Tuning a nanobody against a bacterial cupin protein

A threonine stands at the start of a short loop on this target, a bacterial cupin domain-containing protein. Two glycines follow it, leaving backbone open to an approaching side chain, and neighboring strands add aromatic, polar and charged groups. The binder is a nanobody, numbered sequentially along its chain rather than by an antibody scheme. All structures and binding changes here are computational predictions, with nothing measured in the lab.

Target sequence: MEAHTFELKTPYLKKGRSHKILAQTDLMNVAIKYYNEGGENTLHAHPTEDHVFIVLDGEATFYNKEGAATVVRKGQGILIPKKWYYWFQNTGGKPLIILRFGASRERGMIARTGTDGKPLSSRSAENKHVDAVPIEGSYWSL

Starting nanobody: DVQLQESGGGLVQAGGSLRLSCAASGSLSSMNIVGWWRQAPGKEREFVARIFKDGSTDLADSVKGRFTISIDSAENTLALQMNRLKPEDTAVYYCFAINKRRYWGQGTQVTVSS

Predicted structure:
């Protein structure tokens, strides 16, 4: 495994959301995510992986299992420990650009669980998948 | 699909008050967030005020102390009370509601004359 660089850059979208892995090892990953509308996950937890989200542009509201809201704005972040139930959505008036860091001591077989404690696929009906429609030649960057 | 309809906009002199109302075809109290955004000519849409499902509120700094947001659950309406209006409050005001989807009203014009 060699060191490599990446850019904080992602296409603007007409609709949908995107998820691009920027860096990954057996223990951690970094992704840049774009949310305009649609494609929100349902309430879920990660059995073995801690997450940190950092809002690069726009605004996200995170909800816990009880429905309590936490607003995270540009330049702010939130730690989501493993086994902590959450979901979030774009609550700003512009595209949400958010970094996600994931870290685990071990790669588990189950990436996420629903509130019933059962495995929840990222492609299940509960996690709506919306294809990204990029705007040609238009990119968000720092 | 939720439909939102604003009313109560109009022309008012600086220092005056205006009350906007938003009627919804679905339950506002069941939404994660309900609120108001505004857009002045030639500017981007900006946040004004919102209510979260737990009843807490958030207001833009530019309107704190002057605007009040509330839900009437019995009438299923969202209100924005605007006091001590300034010319810079002139804008189209949009009601919005957010669940898994984002819903917008058509907007109502507020014009504050000096």
């Amino acid at each position: 495994m060699e060191a490599h660089t990446f850019e904080l850059k992602t296409p603007y979208l007409k609709k949908g959301r995107s998820h691009k892995i920027l860096a990954q090892t057996d223990l951690m990953n970094v992704a840049i995510k774009y949310y305009n509308e649609g494609g929100e996950n349902t309430l879920h937890a990660h059995p073995t992986e801690d997450h940190v989200f950092i809002v690069l542009d726009g605004e996200a509201t995170f909800y816990n299992k009880e429905g309590a809201a936490t607003v995270v704005r540009k330049g702010q972040g939130i730690l989501i420990p493993k086994k902590w139930y959450y979901w979030f959505q774009n609550t700003g008036g512009k595209p949400l650009i958010i970094l996600r860091f994931g870290a685990s001591r071990e790669r588990g077989m189950i990436a996420r669980t629903g509130t019933d404690g059962k495995p929840l696929s990222s492609r299940s009906a509960e996690n709506k998948h919306v294809d990204a429609v990029p705007i040609e030649g238009s990119y968000w960057s720092l | 699909d939720v439909q939102l309809q604003e009313s109560g906009g109009g022309l008012v002199q600086a220092g005056g008050s205006l009350r906007l109302s938003c009627a919804a075809s679905g339950s506002l109290s069941s939404m994660n967030i309900v609120g108001w955004w505004r857009q002045a000519p030639g500017k981007e849409r900006e946040f004004v005020a919102r209510i979260f499902k737990d009843g807490s509120t958030d207001l833009a700094d530019s309107v704190k102390g002057r605007f009040t947001i509330s839900i009437d659950s019995a009438e299923n309406t969202l209100a924005l009370q605007m006091n001590r209006l300034k010319p810079e409050d002139t804008a189209v005001y949009y009601c919005f509601a957010i669940n898994k989807r984002r819903y917008w009203g058509q907007g109502t014009q507020v014009t504050v004359s000096s």

The threonine is the target's T91, and the binder's I33 (CDR1) and I98 (CDR3) both rest against it. The binder's framework W37 covers the target's G92 and G93. In CDR2, F52 lies over the target's A69 and V71, while R50 and D58 form salt bridges with the target's E59 and R73, respectively. Each design adds binder substitutions to the reference, the best design so far, which is initially this starting sequence.

We begin with K100G in CDR3, replacing a lysine that only grazes the target's E40, N41 and Q89. For the binder in complex with the target, this is predicted to be a strongly affinity-reducing change. The variant cannot be placed with confidence. Such faint contacts hardly explain the loss, but glycine frees the backbone and may loosen the loop.

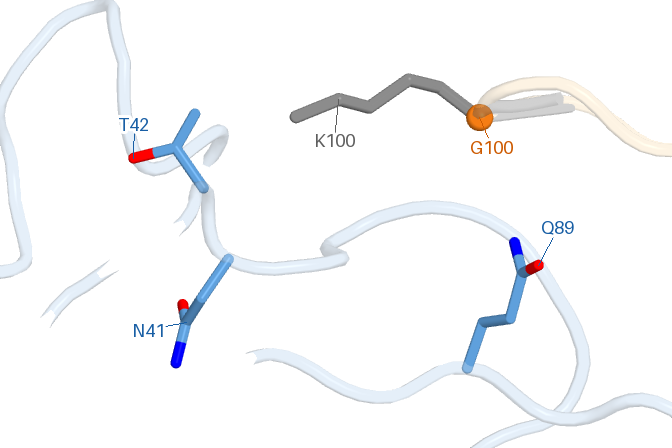
K100G, laid onto the earlier pose near the target's N41, T42 and Q89, with the old side chain gray, the new one orange and target residues blue. Here and below, any dashes link polar atoms that lie close in one sampled model; the discussion ignores those that don't recur across predictions.

The next design pairs I33N with D58V, altering a contact with the target's T91 and the salt bridge to its R73. Under these substitutions, predicted binding is worse, and no reliable pose emerges. Asparagine is a polar replacement for a hydrophobic contact, and valine cannot pair with arginine, so either could be responsible.

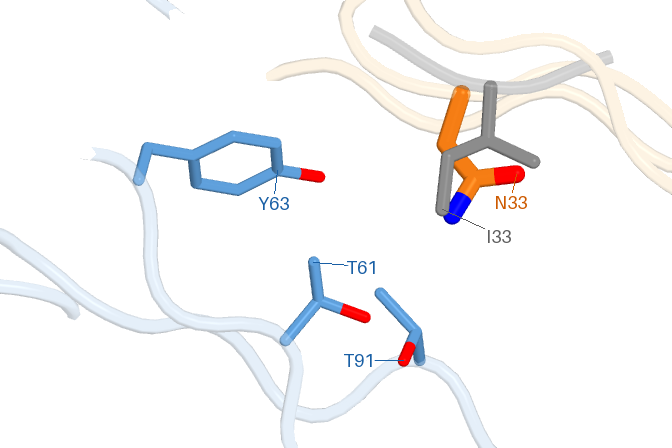
I33N beside the target's T61, Y63 and T91.

Now consider D54Q with R102H. In CDR2, D54 brushes the target's A69, while in CDR3, R102 hydrogen bonds to the target's N90 and the backbone of N90 and G92. The variant's computed affinity increases, making it the reference. Q54 settles against the target's G67. H102 lies against the target's E37 and N90, hydrogen bonding to the N90 backbone and, through its own backbone, to E37. The binder's R101 also gains a salt bridge with E37. A ring may suit these loops, though either substitution could contribute.

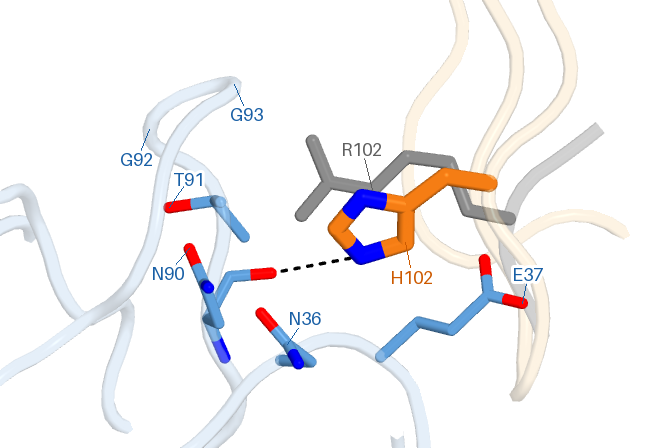
R102H among the target's N36, E37 and N90 to G93.

Another design combines N32P, Q54S and H102Y. The binder's N32, in CDR1, touches the target's W87, Q54 meets its G67, and H102 engages its E37 and N90. Should these substitutions be made, recognition of the target is expected to deteriorate sharply. The pose becomes uncertain. Proline constrains the backbone, serine shortens the reach and tyrosine lengthens the ring's projection, but their effects cannot be separated.

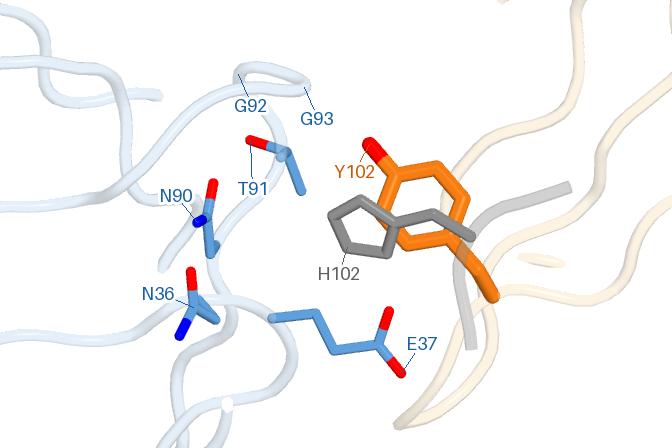
H102Y among the target's N36, E37 and N90 to G93.

On its own, N32F puts an aromatic ring where asparagine touches the target's W87. The binder bearing it underperforms the reference in predicted binding. F32 still meets W87, and the binder's E44 gains a salt bridge with the target's K94, so the contacts do not explain the decline.

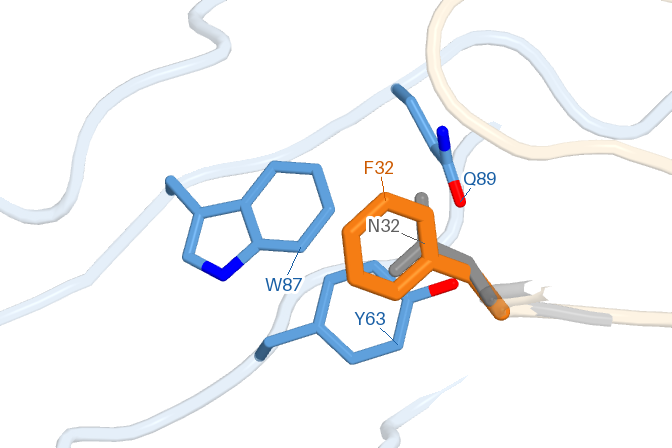
N32F near the target's Y63, W87 and Q89.

Next come Q54F and N99L. Q54 rests on the target's G67, and N99, in CDR3, hydrogen bonds through its backbone to the target's Q89. The pair is likely a setback for modelled binding. Both contacts survive, leaving no clear cause, although two new hydrophobic side chains may be adding exposed surface without finding more to bury against.

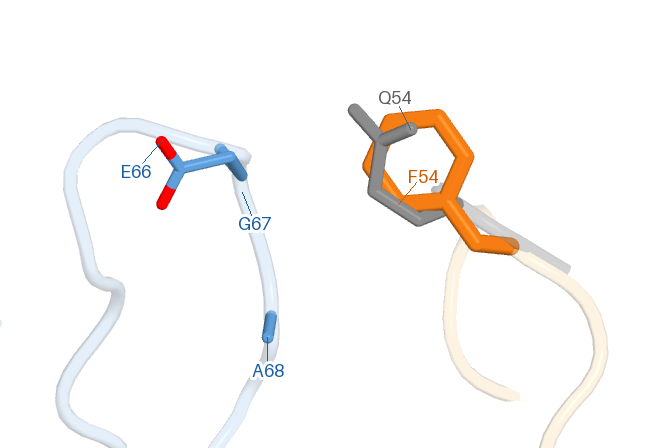
Q54F beside the target's E66, G67 and A68.

I33A and F52L shrink the side chains covering the target's T91 and its A69 and V71, respectively. Together they are predicted to reduce affinity. A33 scarcely reaches T91, and L52 keeps A69 but loses V71. The binder's N32 also trades contact with the target's W87 for a hydrogen bond to its Q89. Thinner hydrophobic packing at either position plausibly accounts for the result.

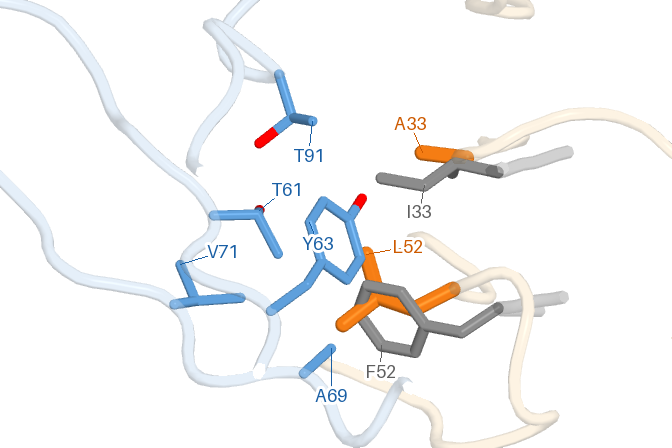
F52L and I33A against the target's T61, Y63, A69, V71 and T91.

The following design joins D58L to K100R. D58 pairs with the target's R73, and in this reference K100 shares a backbone-to-backbone hydrogen bond with the target's G38. With both substitutions, binding is computed to be worse. R100 keeps that bond and reaches the target's K128, whereas L58 only skims its V71 and R73. The lost salt bridge is the natural suspect, though arginine near lysine may also be unfavorable.

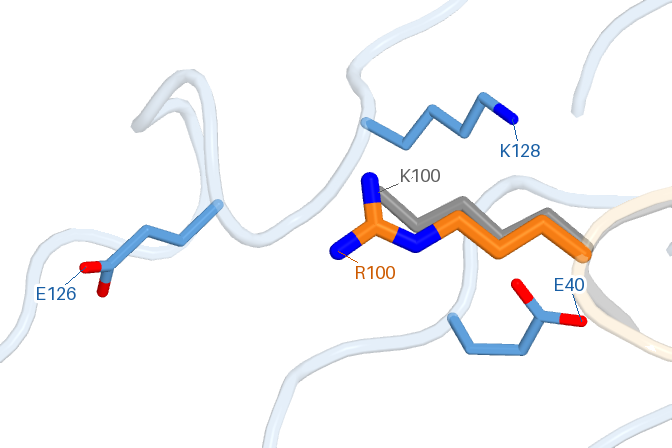
K100R near the target's E40, E126 and K128.

Now take N32D, N99L and H102W together. The outgoing residues contact the target's W87, its Q89, and its E37 and N90, respectively. Predicted affinity rises, and this design becomes the reference. W102 preserves histidine's hydrogen bonds and spreads across the target's N36, E37, N90, G93 and K94. D32 keeps W87 and adds packing and a hydrogen bond with Q89. L99 has no stable target contact, and the binder's R101 loses its salt bridge to E37. The broad indole and the new polar bond are plausible contributors, but neither is isolated here.

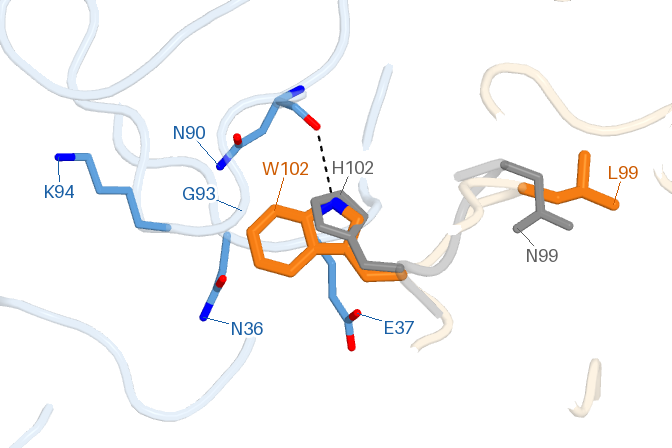
H102W and N99L with the target's N36, E37, N90, G93 and K94.

Q54M and I98F change the residues touching the target's G67 and T91. If they are made, recognition is predicted to deteriorate greatly. M54 stays against G67, but F98 meets the target's Q89 instead of T91. The binder's I33 also leaves T91, and D32 loses its contact with the target's W87 and its hydrogen bond to Q89. The bulky ring may be displacing CDR1, although methionine's share is unknown.

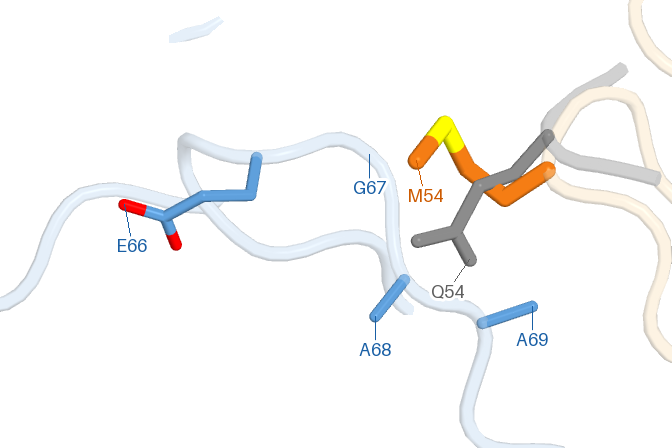
Q54M beside the target's E66 to A69.

D32A alone removes the carboxylate that lies against the target's W87 and Q89 and hydrogen bonds to the latter. This binder falls far below the reference in predicted affinity. A32 makes only glancing contact with the target's Y63 and Q89. Elsewhere, the binder's F52 loses the target's T61, W102 exchanges the target's N36 for T91, and L99 gains a backbone hydrogen bond to Q89. This isolated change suggests that aspartate helps seat the whole interface.

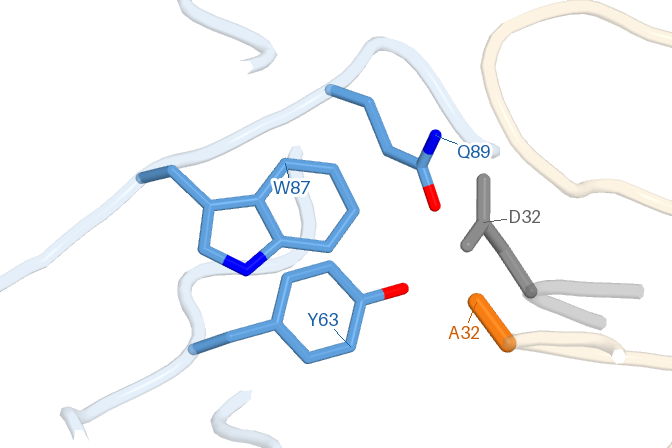
D32A near the target's Y63, W87 and Q89.

In CDR3, I98H and R101G replace the isoleucine on the target's T91 and an arginine that just brushes its E37. The combination is likely a major setback for computed binding. H98 hydrogen bonds to the target's Q89, while the binder's D32 stops doing so. G101 makes no lasting contact, and W102 loses the target's N36 and its backbone bond to E37. Competition for Q89 and a more flexible loop are both possible causes.

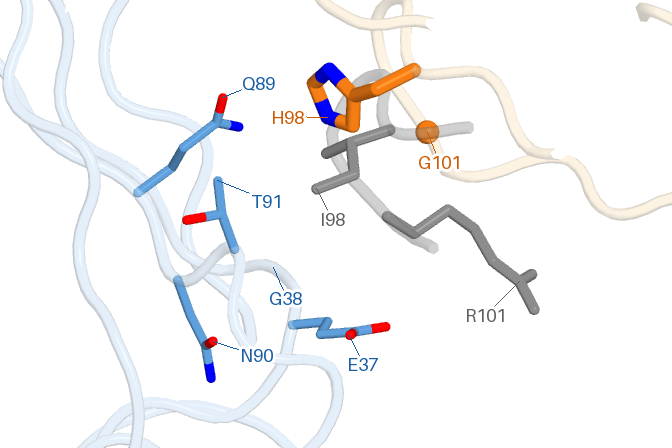
I98H and R101G near the target's E37, G38 and Q89 to T91.

D32N restores the original asparagine at the contact with the target's W87 and Q89, while I98F changes the contact with its T91. In the modelled complex, this is a strongly affinity-reducing pair. N32 hardly reaches W87, which F98 now touches. The binder's I33 leaves T91, W102 loses the target's N36 and its backbone bond to E37, and D58 approaches the target's like-charged E59. Both designs containing F98 separate I33 from T91, suggesting that the ring crowds this area.

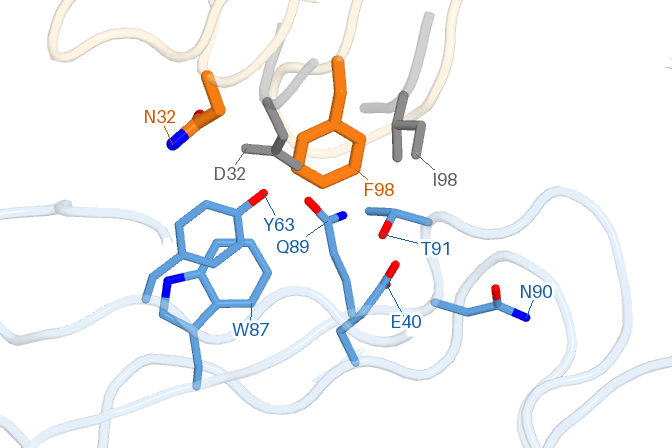
I98F and D32N near the target's Y63, W87, Q89 and T91.

D32Y is next, together with R50N. D32 engages the target's W87 and Q89. R50 pairs with the target's E59 and hydrogen bonds to its T91 backbone, despite lying near its positively charged R73. Under these substitutions, predicted binding is much worse, with no dependable pose. Asparagine lacks arginine's charge and reach, and tyrosine is far larger than aspartate, so either could unseat the binder.

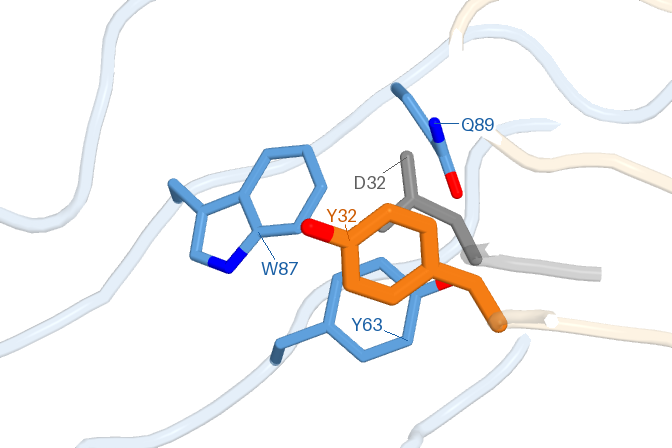
D32Y near the target's Y63, W87 and Q89.

Q54D returns aspartate to the position facing the target's G67, and I98L swaps the isoleucine on its T91 for an isomer. The variant's computed affinity drops steeply. D54 only grazes the target's G67 and A68, L98 contacts its Q89 instead of T91, and the binder's D32 loses the target's W87. Glutamine's reach, isoleucine's branching close to the backbone, or both may matter.

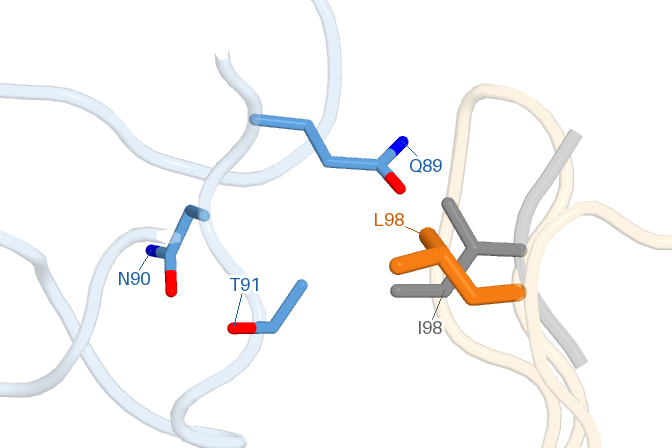
I98L beside the target's Q89, N90 and T91.

Another design combines R50K, I98T and W102K, altering the salt bridge to the target's E59, the packing against its T91, and the broad contact around its E37 and N90. With these in place, recognition is expected to deteriorate severely, and the pose is unresolved. Lysine keeps R50's charge but offers fewer hydrogen-bonding options, threonine is more polar than isoleucine, and lysine cannot reproduce tryptophan's flat face. The loss cannot be assigned to any one of them.

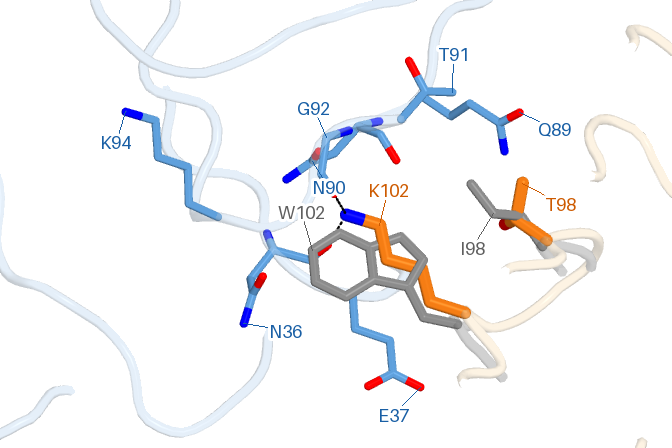
W102K and I98T near the target's N36, E37, N90, T91 and K94.

I33P places proline in CDR1, where isoleucine rests against the target's T91. The binder bearing it outperforms the reference in predicted binding and takes its place. P33 retains the T91 contact. The binder's D32 moves from the target's W87 to its Y63 and now hydrogen bonds to its Q89 through the backbone, while I98 adds contact with Q89. Unlike asparagine or alanine, proline may both supply enough nonpolar surface and hold the loop in a favorable shape.

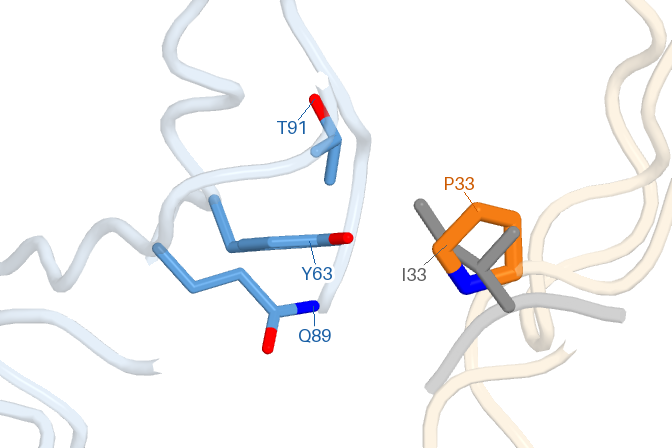
I33P near the target's Y63, Q89 and T91.

This design is the best overall, with a confidently modelled interface and far better predicted binding than the start. Relative to the starting nanobody, it carries N32D, I33P, D54Q, N99L and R102W.

Final nanobody: DVQLQESGGGLVQAGGSLRLSCAASGSLSSMDPVGWWRQAPGKEREFVARIFKQGSTDLADSVKGRFTISIDSAENTLALQMNRLKPEDTAVYYCFAILKRWYWGQGTQVTVSS

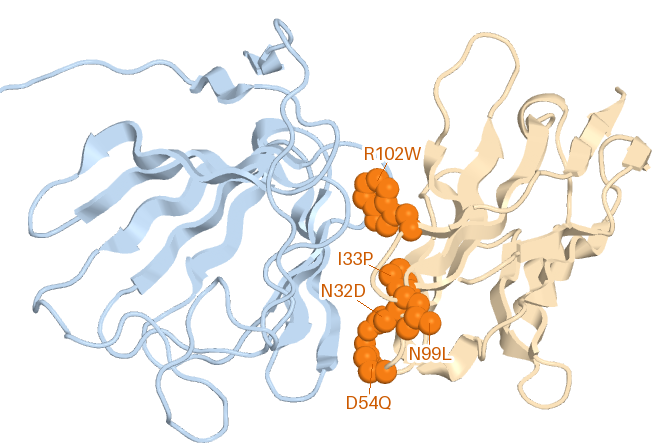
The final complex, with the target pale blue, the binder pale orange and side chains that differ from the start as orange spheres.

The predictions favor compact nonpolar side chains around the target's T91, namely proline at binder position 33 and isoleucine at 98. They also favor aspartate at 32, beside the target's Y63 and Q89, and a broad tryptophan at 102 across the target's loops at E37 and N90. In CDR2, the preferred arrangement keeps F52 over the target's T61, Y63, A69 and V71, Q54 against its G67 and A68, and R50 and D58 paired with its E59 and R73. Framework W37 stays against the target's G92, though it is never varied, and L99 has no demonstrated benefit.

The clearest substitutions to avoid, each predicted to weaken binding on its own, are alanine or phenylalanine at binder position 32 and glycine at 100. On evidence from combined substitutions only, the predictions also discourage replacing I98, shrinking F52, or giving up either CDR2 salt bridge.